User: What is the target, and where does the binder sit on it?

Reply: It is a Treponema FAD-binding PCMH-type domain-containing protein, possibly just one domain of it. The site combines helices, strands and loops, offering hydrophobic patches and exposed backbone groups.

User: Here is the target: MHLYKNSESSVIYYVKSLGQLCAVLRNVAQVQPVGGGTGLVQYQITPVLTLPSHLVVLNGVPELKDISKTEHFLEFGGAVSLQAIVRLGRKNIPVALHEALSHAANPGIRTLATIGGNIAGTRPHASALAPLIALDAKMEVRTGHENFWISVAHYAHARSDTLRHRSHVITRIRLPTDYWDFSYYRRIGSRALFGERADFVFLAQQQKNALSEMRMVFFSDVVMRNREFDNLLLGRAIPLSAGDIAAIVYRSREFFAPESFKSAYIAHCFFHLLEDCLRRLR

And the starting 92-residue minibinder: DDDDDDDDDKRDRKIIKEALKKLKKNLKKADKMSTKEIRKIFEGLFQKLFNGGVSPESIVELIIKILQFVKNTSKGNRTRIRAALRAYFYDF

The two are predicted to dock like this:
């Protein structure tokens, strides 16, 4: 049985503490963290099956499985399953996050898939990225020698920087518990295995029937977000008039050029969803 | 559930061993099966593991063993089995 675990293709580290995890990260030059193993399957995108030479399994580390809430923050350990988050319910987590995770995979796979693994994975589509970015989530990252916090937005945009090339583990995800008066989530996607997919998230707060905060995030292959566009809408009375909606959608093309999307289909869906979202904003 | 982590590990290892043995037997005929039929084999396998309360750590071990097994099968069967396994895990 043990000989089978250590066959010619991979060395697997089953760590039981954050200290053991950090020792592996420090002492093994290239190790792939493994949460629920769903990424290992999903990343087999070529005809040649590959496994990393060194794997570290995170599910045995209790420090990575905590869920906590303070007055200002909700926090998940990086190995918390997607299903554990969904089970907290719509009253205890932001609606956009709940919606996004509830339609990820199936309930069985959600018990394996972890929030940290979802954020770290870019193929297949990471269901948590758009809502976490819109919520201004931050995450704790550990390497062999460093422990630091970074926004999920920065991590998602910095796909080619040095962190992405180093062995690292997302150990905690923290998001503000701010209330959102309006929350809109839609998934664009084919039911086919390799169809085009995207997530659209729109969050808004109002004061005295005017928009006081707005965040829109669109994620397909890359994260699309523009603070100047978000700020364009602040101060406007809601509900928006049909004329205002038309003008906003038209002007949004200055911030999200149709040719910048993965395909014309995805671009069309984005502008349609933006229009639909603005009609529902109240 | 079990009273002791060692007992859970032994129980899970036995379940994993039986599951892998049954999977290998079922997949001997993969060249005569559609991708959809192979996907149902994986669906049944994982559903039984989830219903049986097998730990996530043990299921990760099984996933690694399945990938190693599929790597060593014939090229034609490997392609269909890989596609079926990915389809079961795919997010829709």
């Amino acid at each position: 049985m043990h000989l089978y675990k250590n066959s010619e293709s991979s060395v697997i580290y089953y760590v039981k503490s954050l200290g053991q995890l950090c020792a592996v990260l420090r002492n093994v030059a290239q190790v792939q963290p493994v949460g629920g193993g769903t990424g290992l399957v999903q990343y087999q995108i070529t005809p040649v099956l590959t496994l990393p030479s060194h794997l570290v399994v995170l599910n045995g580390v209790p420090e990575l499985k905590d869920i906590s809430k303070t007055e200002h923050f909700l926090e998940f350990g990086g190995a918390v399953s997607l299903q554990a988050i969904v089970r907290l319910g719509r009253k205890n987590i932001p609606v956009a996050l709940h919606e996004a995770l509830s339609h990820a995979a199936n309930p069985g796979i959600r018990t394996l898939a972890t929030i940290g693994g979802n954020i770290a994975g870019t193929r297949p589509h990471a269901s948590a990225l758009a809502p976490l970015i819109a919520l201004d989530a931050k995450m704790e990252v550990r390497t062999g020698h460093e422990n630091f916090w970074i926004s999920v937005a920065h991590y998602a945009h910095a796909r080619s920087d040095t962190l992405r090339h180093r062995s690292h583990v997302i150990t905690r995800i923290r998001l503000p518990t701010d209330y959102w008066d309006f929350s809109y989530y839609r998934r664009i996607g084919s039911r086919a295995l390799f169809g085009e997919r995207a997530d659209f998230v729109f969050l808004a707060q109002q004061q005295k029937n005017a928009l006081s905060e707005m965040r829109m995030v669109f994620f397909s292959d890359v994260v699309m977000r523009n603070r100047e566009f978000d700020n364009l809408l602040l101060g406007r009375a809601i509900p928006l008039s049909a004329g205002d909606i038309a003008a906003i959608v038209y002007r949004s093309r200055e911030f999200f050029a149709p040719e910048s999307f993965k395909s014309a289909y995805i671009a069309h869906c984005f502008f349609h969803l933006l229009e639909d979202c603005l009609r529902r904003l109240r | 559930d079990d009273d002791d982590d060692d007992d859970d590990d032994k129980r899970d290892r036995k379940i994993i061993k039986e599951a892998l043995k049954k999977l290998k037997k079922n997949l001997k005929k993969a060249d005569k099966m559609s991708t959809k039929e192979i996907r149902k084999i994986f669906e049944g396998l994982f559903q039984k593991l989830f219903n049986g309360g097998v730990s996530p750590e043990s299921i990760v071990e099984l996933i690694i063993k399945i990938l190693q097994f599929v790597k060593n099968t014939s090229k034609g069967n490997r392609t269909r089995i890989r596609a079926a396994l990915r389809a079961y895990f795919y997010d829709f």

How should I read the comparisons?

Reply: All structures and binding outcomes are predictions from modelling, with nothing measured. Each variant is compared with the template, the best design so far. Substitutions are always in the binder, which touches the target mainly through its third and fourth helices.

User: What does F50Y/V60A/L85R/Y90R do?

Reply: The modelled interaction gets much weaker. Originally, Phe50 meets the target's Gly108 and Leu112, Val60 its Gly36 and Val57, Leu85 its Val41, and Tyr90 its Leu193. The variant has no reliable placement, so new contacts are unknown, but two charged arginines probably suit these hydrophobic partners poorly.

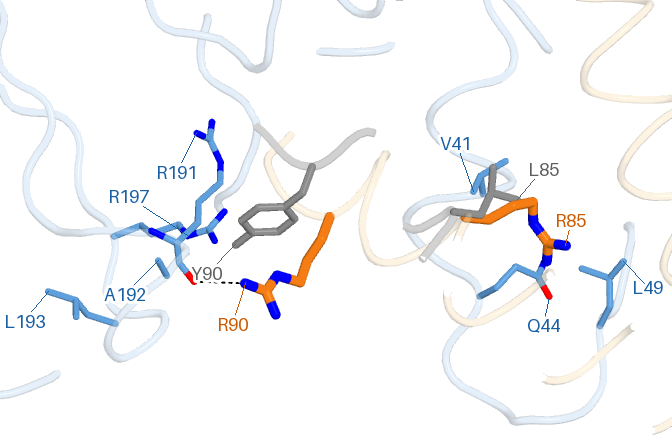
Y90R and L85R near the target's Val41 and Leu193, with old side chains gray, new ones orange and target residues blue. These views use one predicted model apiece and draw its polar contacts as dashes; the description keeps to bonds found in a majority of the models.

User: And R86Q/F89Y, both in the fourth helix?

Reply: It is far inferior by the score. Gln86 hydrogen-bonds to the target backbone at Val41 and Gln44, where arginine used Gln42 and Gln44. Tyr89 keeps phenylalanine's partners, the target's Thr38, Val41 and Ile109, though its hydroxyl may be awkward there. Binder Glu57 also loses its salt bridge to the target's Lys65.

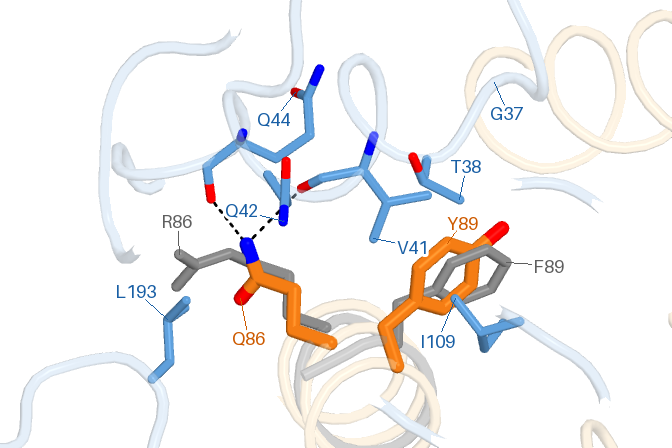
R86Q and F89Y beside the target's Val41, Gln44 and Ile109.

User: What about E57T/I64V in the third helix?

Reply: The score is essentially unchanged. Thr57 trades the target's Asn59 and Lys65 for Tyr14, suggesting that the salt bridge is dispensable. The shorter Val64 keeps the target's Ile12 but no longer reaches Leu40 or Leu55.

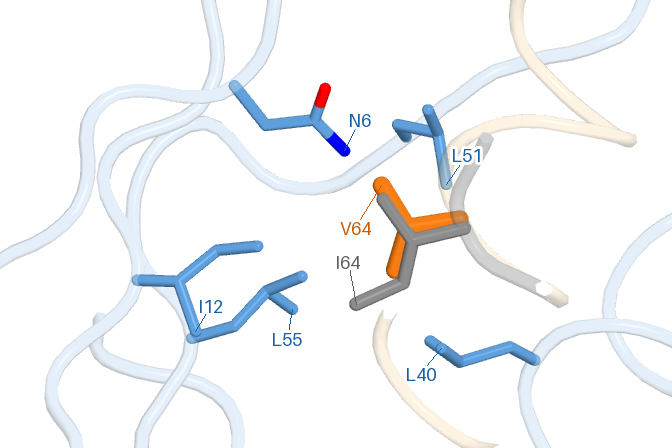
I64V among the target's Ile12, Leu40 and Leu55.

User: How does E57Y/R86L fare?

Reply: The modelled interaction stays about level. Tyr57 lies against the target's Tyr14, Lys16, Val57 and Gly60, while Leu86 gives up arginine's backbone hydrogen bonds and adds the target's Leu193. The binder shifts and loses contact with the target's Leu51, so gains and losses may cancel.

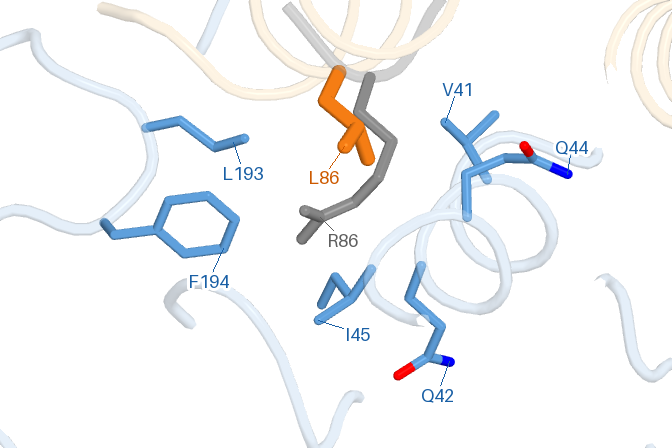
R86L near the target's Val41, Gln44 and Leu193.

User: What happens with F50S/E61Y/I63M/Y90F?

Reply: The predicted interaction weakens. Ser50 loses phenylalanine's hold on the target's Gly108 and Leu112, and Met63 only grazes Gly37, where isoleucine rested. Tyr61 reaches the target's Tyr4, and Phe90 moves from its Leu193 to Val41 and Pro124. Lost hydrophobic packing is a plausible cause.

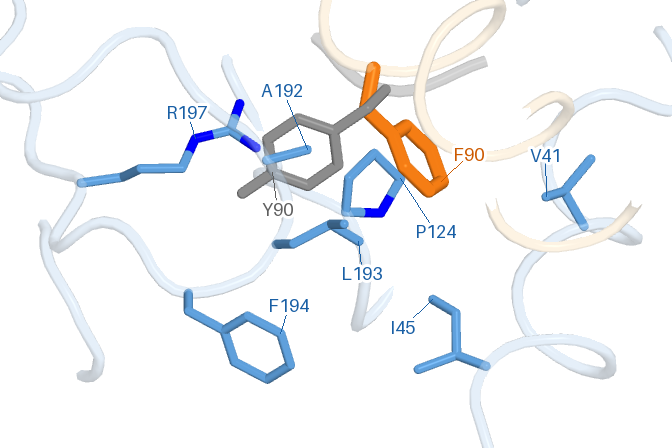
Y90F with the target's Val41, Pro124 and Leu193.

User: And R82L/F92T?

Reply: This variant is superior by the score and becomes the template. Leu82 retains the target's Gln44 and Leu49 without arginine's backbone hydrogen bond, so a nonpolar chain seems sufficient. At the binder's tip, Thr92 touches the target's Ala105 instead of Ser190, Arg191 and Arg197. Binder Arg78 and Tyr88 gain hydrogen bonds to the target's Pro47 and Asn106, respectively. Either substitution could be responsible.

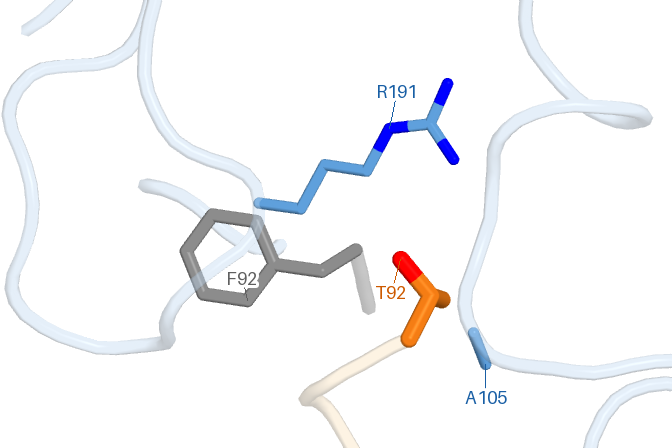
F92T near the target's Ala105 and Arg191, with the old binder overlaid on the new pose.

User: What does L85F/F89N do to that template?

Reply: It makes the modelled interaction much weaker. Phe85 meets the target's Val41, as leucine did. Asn89 hydrogen-bonds to the target's Thr38 backbone but loses Ile109, and that bond probably cannot repay the loss of a large hydrophobic side chain.

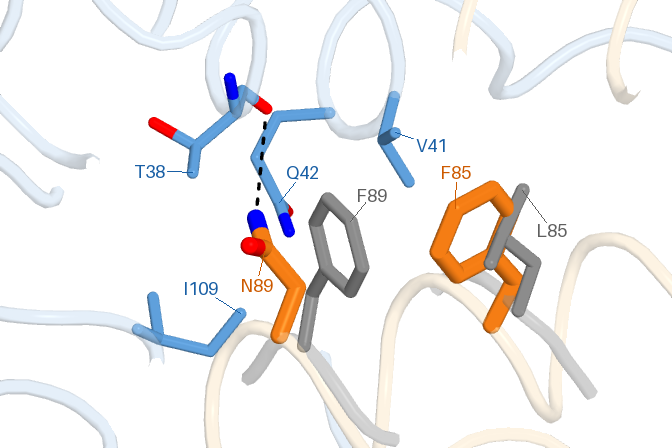
F89N and L85F around the target's Thr38, Val41 and Ile109.

User: How about F50V/E61Q?

Reply: By the score, it is inferior. Val50, in the second helix, keeps the target's Leu112 but exchanges Gly108 for Thr111. Gln61 hydrogen-bonds to the target's Tyr14, which glutamate only brushed. Valine may cover too little of the patch, and binder Tyr90 also loses its hydrogen bond to the target's Thr38.

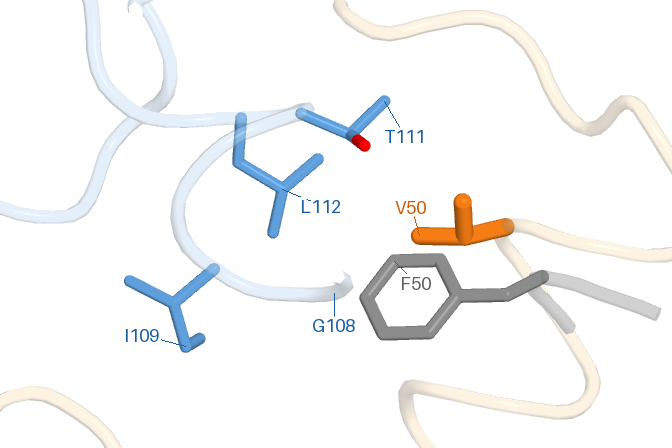
F50V beside the target's Gly108, Thr111 and Leu112.

User: And L85N/Y88F/Y90F/D91H?

Reply: The computed interaction weakens sharply. Asn85 and Phe88 almost lose the target's Val41 and Ile109, respectively, and the hydrogen bond to its Asn106 disappears. Phe90 keeps the target's Gln42 but not Thr38 or Leu193, while His91 is as peripheral as aspartate. The fourth helix seems to loosen, with no single culprit identifiable.

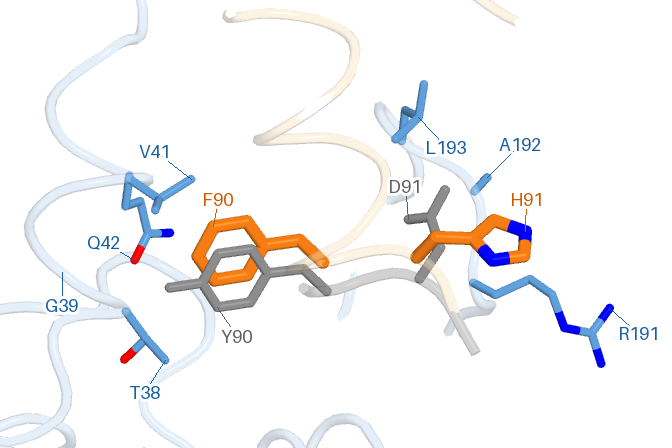
Y90F and D91H near the target's Thr38, Gln42 and Arg191.

User: What comes of F50S/L85W/R86S/Y90T?

Reply: A far weaker modelled interaction. Ser50 leaves the target's Gly108 and Leu112, Ser86 loses the bond to its Gln44 backbone, and Thr90 swaps its Thr38, Gln42 and Leu193 for Pro124 and Arg197. Trp85 still meets only the target's Val41. Shrinking three interface side chains probably removes too much packing.

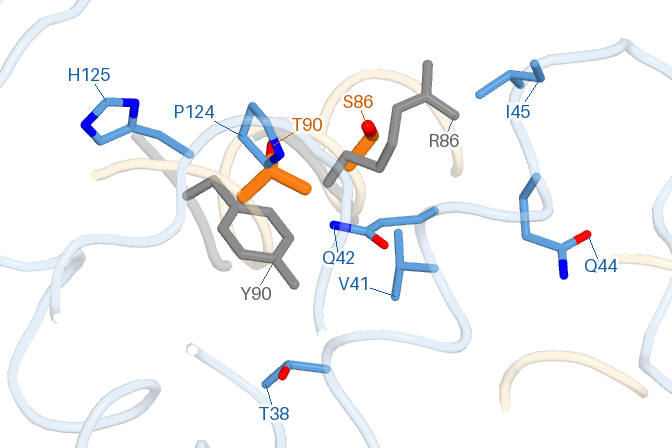
Y90T and R86S with the target's Thr38, Gln44 and Pro124.

User: What about R78F/F89Y?

Reply: It scores as inferior. Phe78 touches the target's Pro47 and Leu49 but cannot make arginine's hydrogen bond to the Pro47 backbone. Tyr89 keeps phenylalanine's contacts and adds a backbone bond to the target's Asn106. Both variants with Tyr89 fall behind, hinting that its hydroxyl is unwelcome, though neither isolates it.

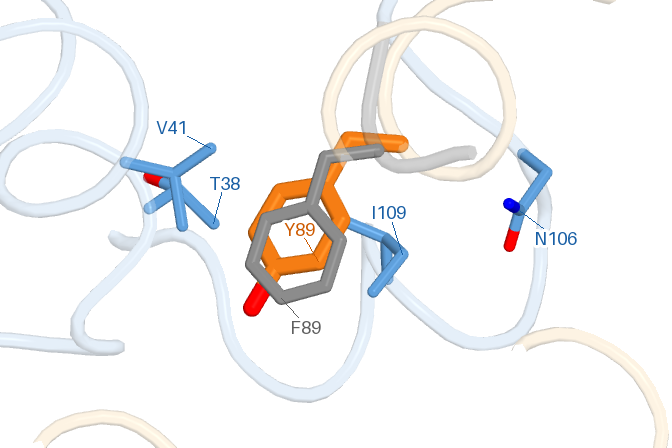
F89Y among the target's Thr38, Val41, Asn106 and Ile109.

User: And E61R/K71A?

Reply: The predicted interaction hardly changes. Arg61 packs against and hydrogen-bonds to the target's Tyr14, which glutamate scarcely reached. Ala71 still touches the target's Leu49, suggesting that lysine's charge matters little there.

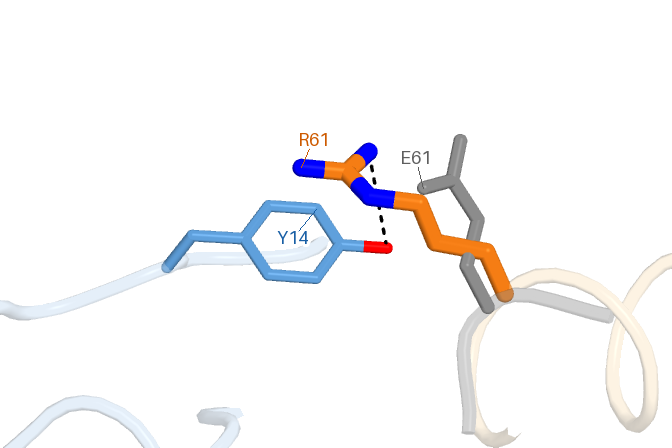
E61R next to the target's Tyr14.

User: How does R86Q/Y90F compare?

Reply: The modelled interaction gets stronger, and both substitutions join the template. Gln86 bonds to the target backbone at Val41 and Gln44, where this template's arginine bonded only at Gln44. Phe90 gives up tyrosine's hydrogen bond to the target's Thr38 and nestles against Thr38, Val41, Gln42 and His125. Each appeared earlier in weaker-scoring variants, so accompanying substitutions or the template evidently matter.

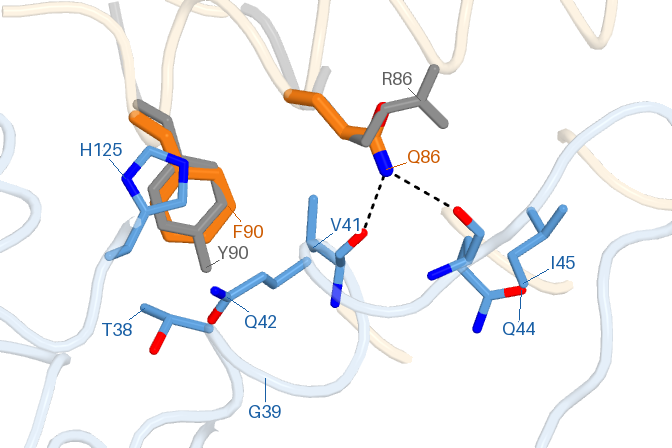
Y90F and R86Q beside the target's Thr38, Val41, Gln42 and Gln44.

User: What does S58I/K65L do?

Reply: It leaves the score about the same. Neither third-helix position contacts the target consistently, before or after, so the added hydrophobic surface apparently finds no partner.

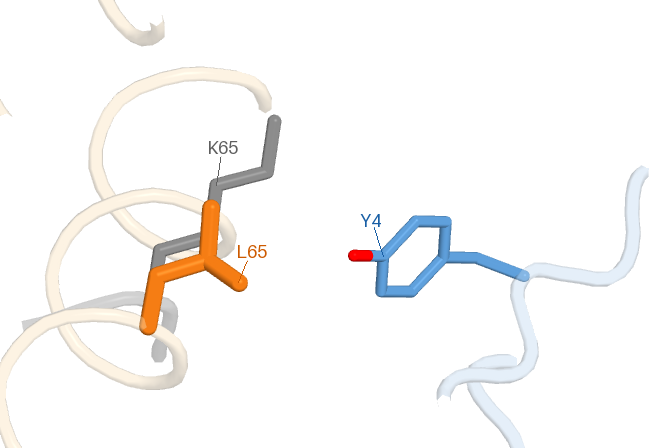
K65L and the target's Tyr4.

User: And V60T/E61L/K65L/F89M?

Reply: It is superior by the score, and all four carry forward. Thr60 resembles valine in size but adds hydrogen bonds to the target's Gly36 backbone and Asn59. Leu61 abandons glutamate's polar links to the target's Lys5 and Tyr14, joining the previously unengaged position 65 on its Tyr4 ring. Flexible Met89 keeps the target's Val41 and Ile109, loses Thr38 and gains a backbone bond to Asn106. The credit cannot be divided.

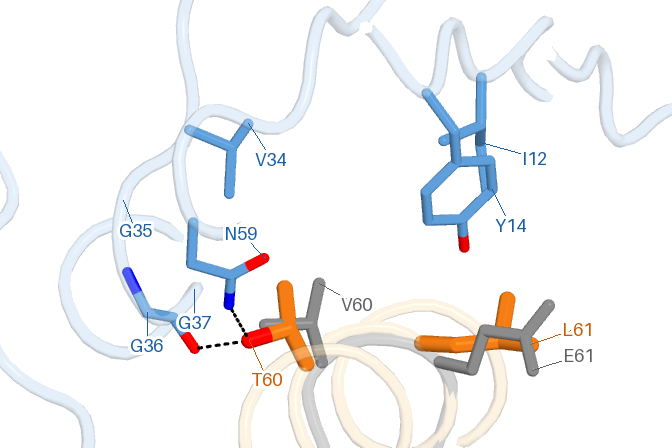
V60T and E61L near the target's Tyr14, Gly36 and Asn59.

User: What happens with I64W/L67V/L82M/Q86F?

Reply: The modelled interaction gets weaker. Trp64 spreads beyond the target's Ile12 and Leu55, but Val67 keeps only its Leu51, losing Leu40, Val41 and Leu49. Met82 moves from the target's Gln44 and Thr46 to Val41 and Leu49, and Phe86 cannot form glutamine's hydrogen bonds. Extra bulk apparently fails to offset these losses.

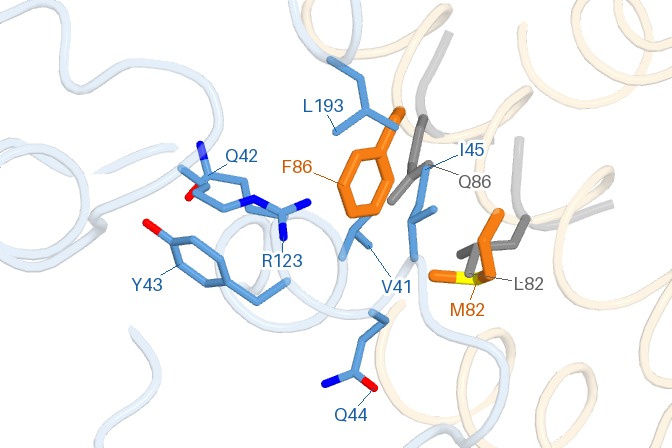
Q86F and L82M around the target's Val41, Gln44 and Leu193.

User: And D4K/F50L/L82K/F90I?

Reply: It is far inferior by the score. Position 4 stays clear of the target. Leu50 loses the target's Ile109, and Ile90 keeps its Gln42 and Leu193 but loses Thr38, Val41 and Ala105. Lys82 adds hydrogen bonds to the target backbone at Gln44 and Thr46, yet these seem unable to compensate for two missing aromatic rings.

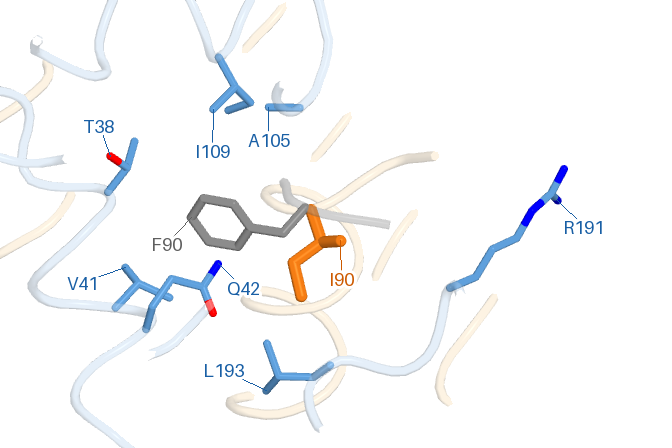
F90I among the target's Thr38, Val41, Gln42 and Leu193.

User: Which design is best overall?

Reply: The one combining V60T/E61L/K65L/R82L/R86Q/F89M/Y90F/F92T. It has a confidently predicted interface and is far superior to the start by the score.

Its sequence is: DDDDDDDDDKRDRKIIKEALKKLKKNLKKADKMSTKEIRKIFEGLFQKLFNGGVSPESITLLIILILQFVKNTSKGNRTRILAALQAYMFDT

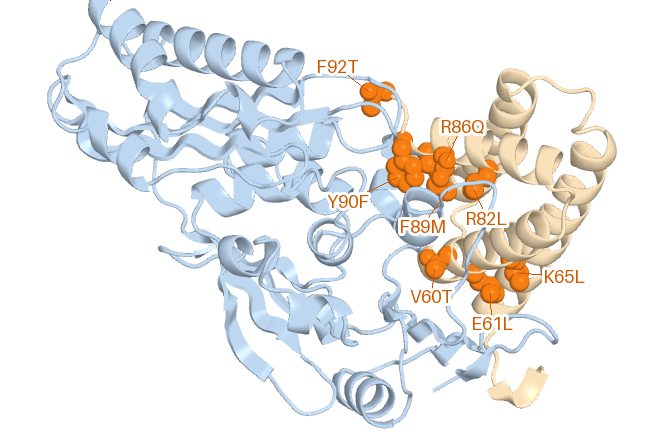
The final complex, with the target pale blue, the binder pale orange and side chains that differ from the start as orange spheres.

User: So what does this target want from a binder?

Reply: The predictions favor hydrophobic coverage combined with hydrogen bonds to exposed backbone, although no substitution is tested alone. Around the target's Val41 and Ile109, they favor binder Leu85, Tyr88, a large nonpolar residue such as Met89, and aromatic Phe90. Binder Phe50 covers the target's Gly108 and Leu112, Leu67 spans its Leu40, Leu49 and Leu51, and Leu61 and Leu65 share its Tyr4.

The favored polar residues are Thr60, Arg78 and Gln86, which bond to the target backbone at Gly36, Pro47 and Val41/Gln44, respectively. Leu82 and the small Thr92 arrive together in an improved variant, while positions 57, 58 and 71 look tolerant.

The predictions argue against shrinking Phe50, replacing Leu85 with polar or bulky residues, placing asparagine or tyrosine at 89, or putting small or charged side chains at 90. An extra hydrogen bond seldom appears to make up for lost hydrophobic packing.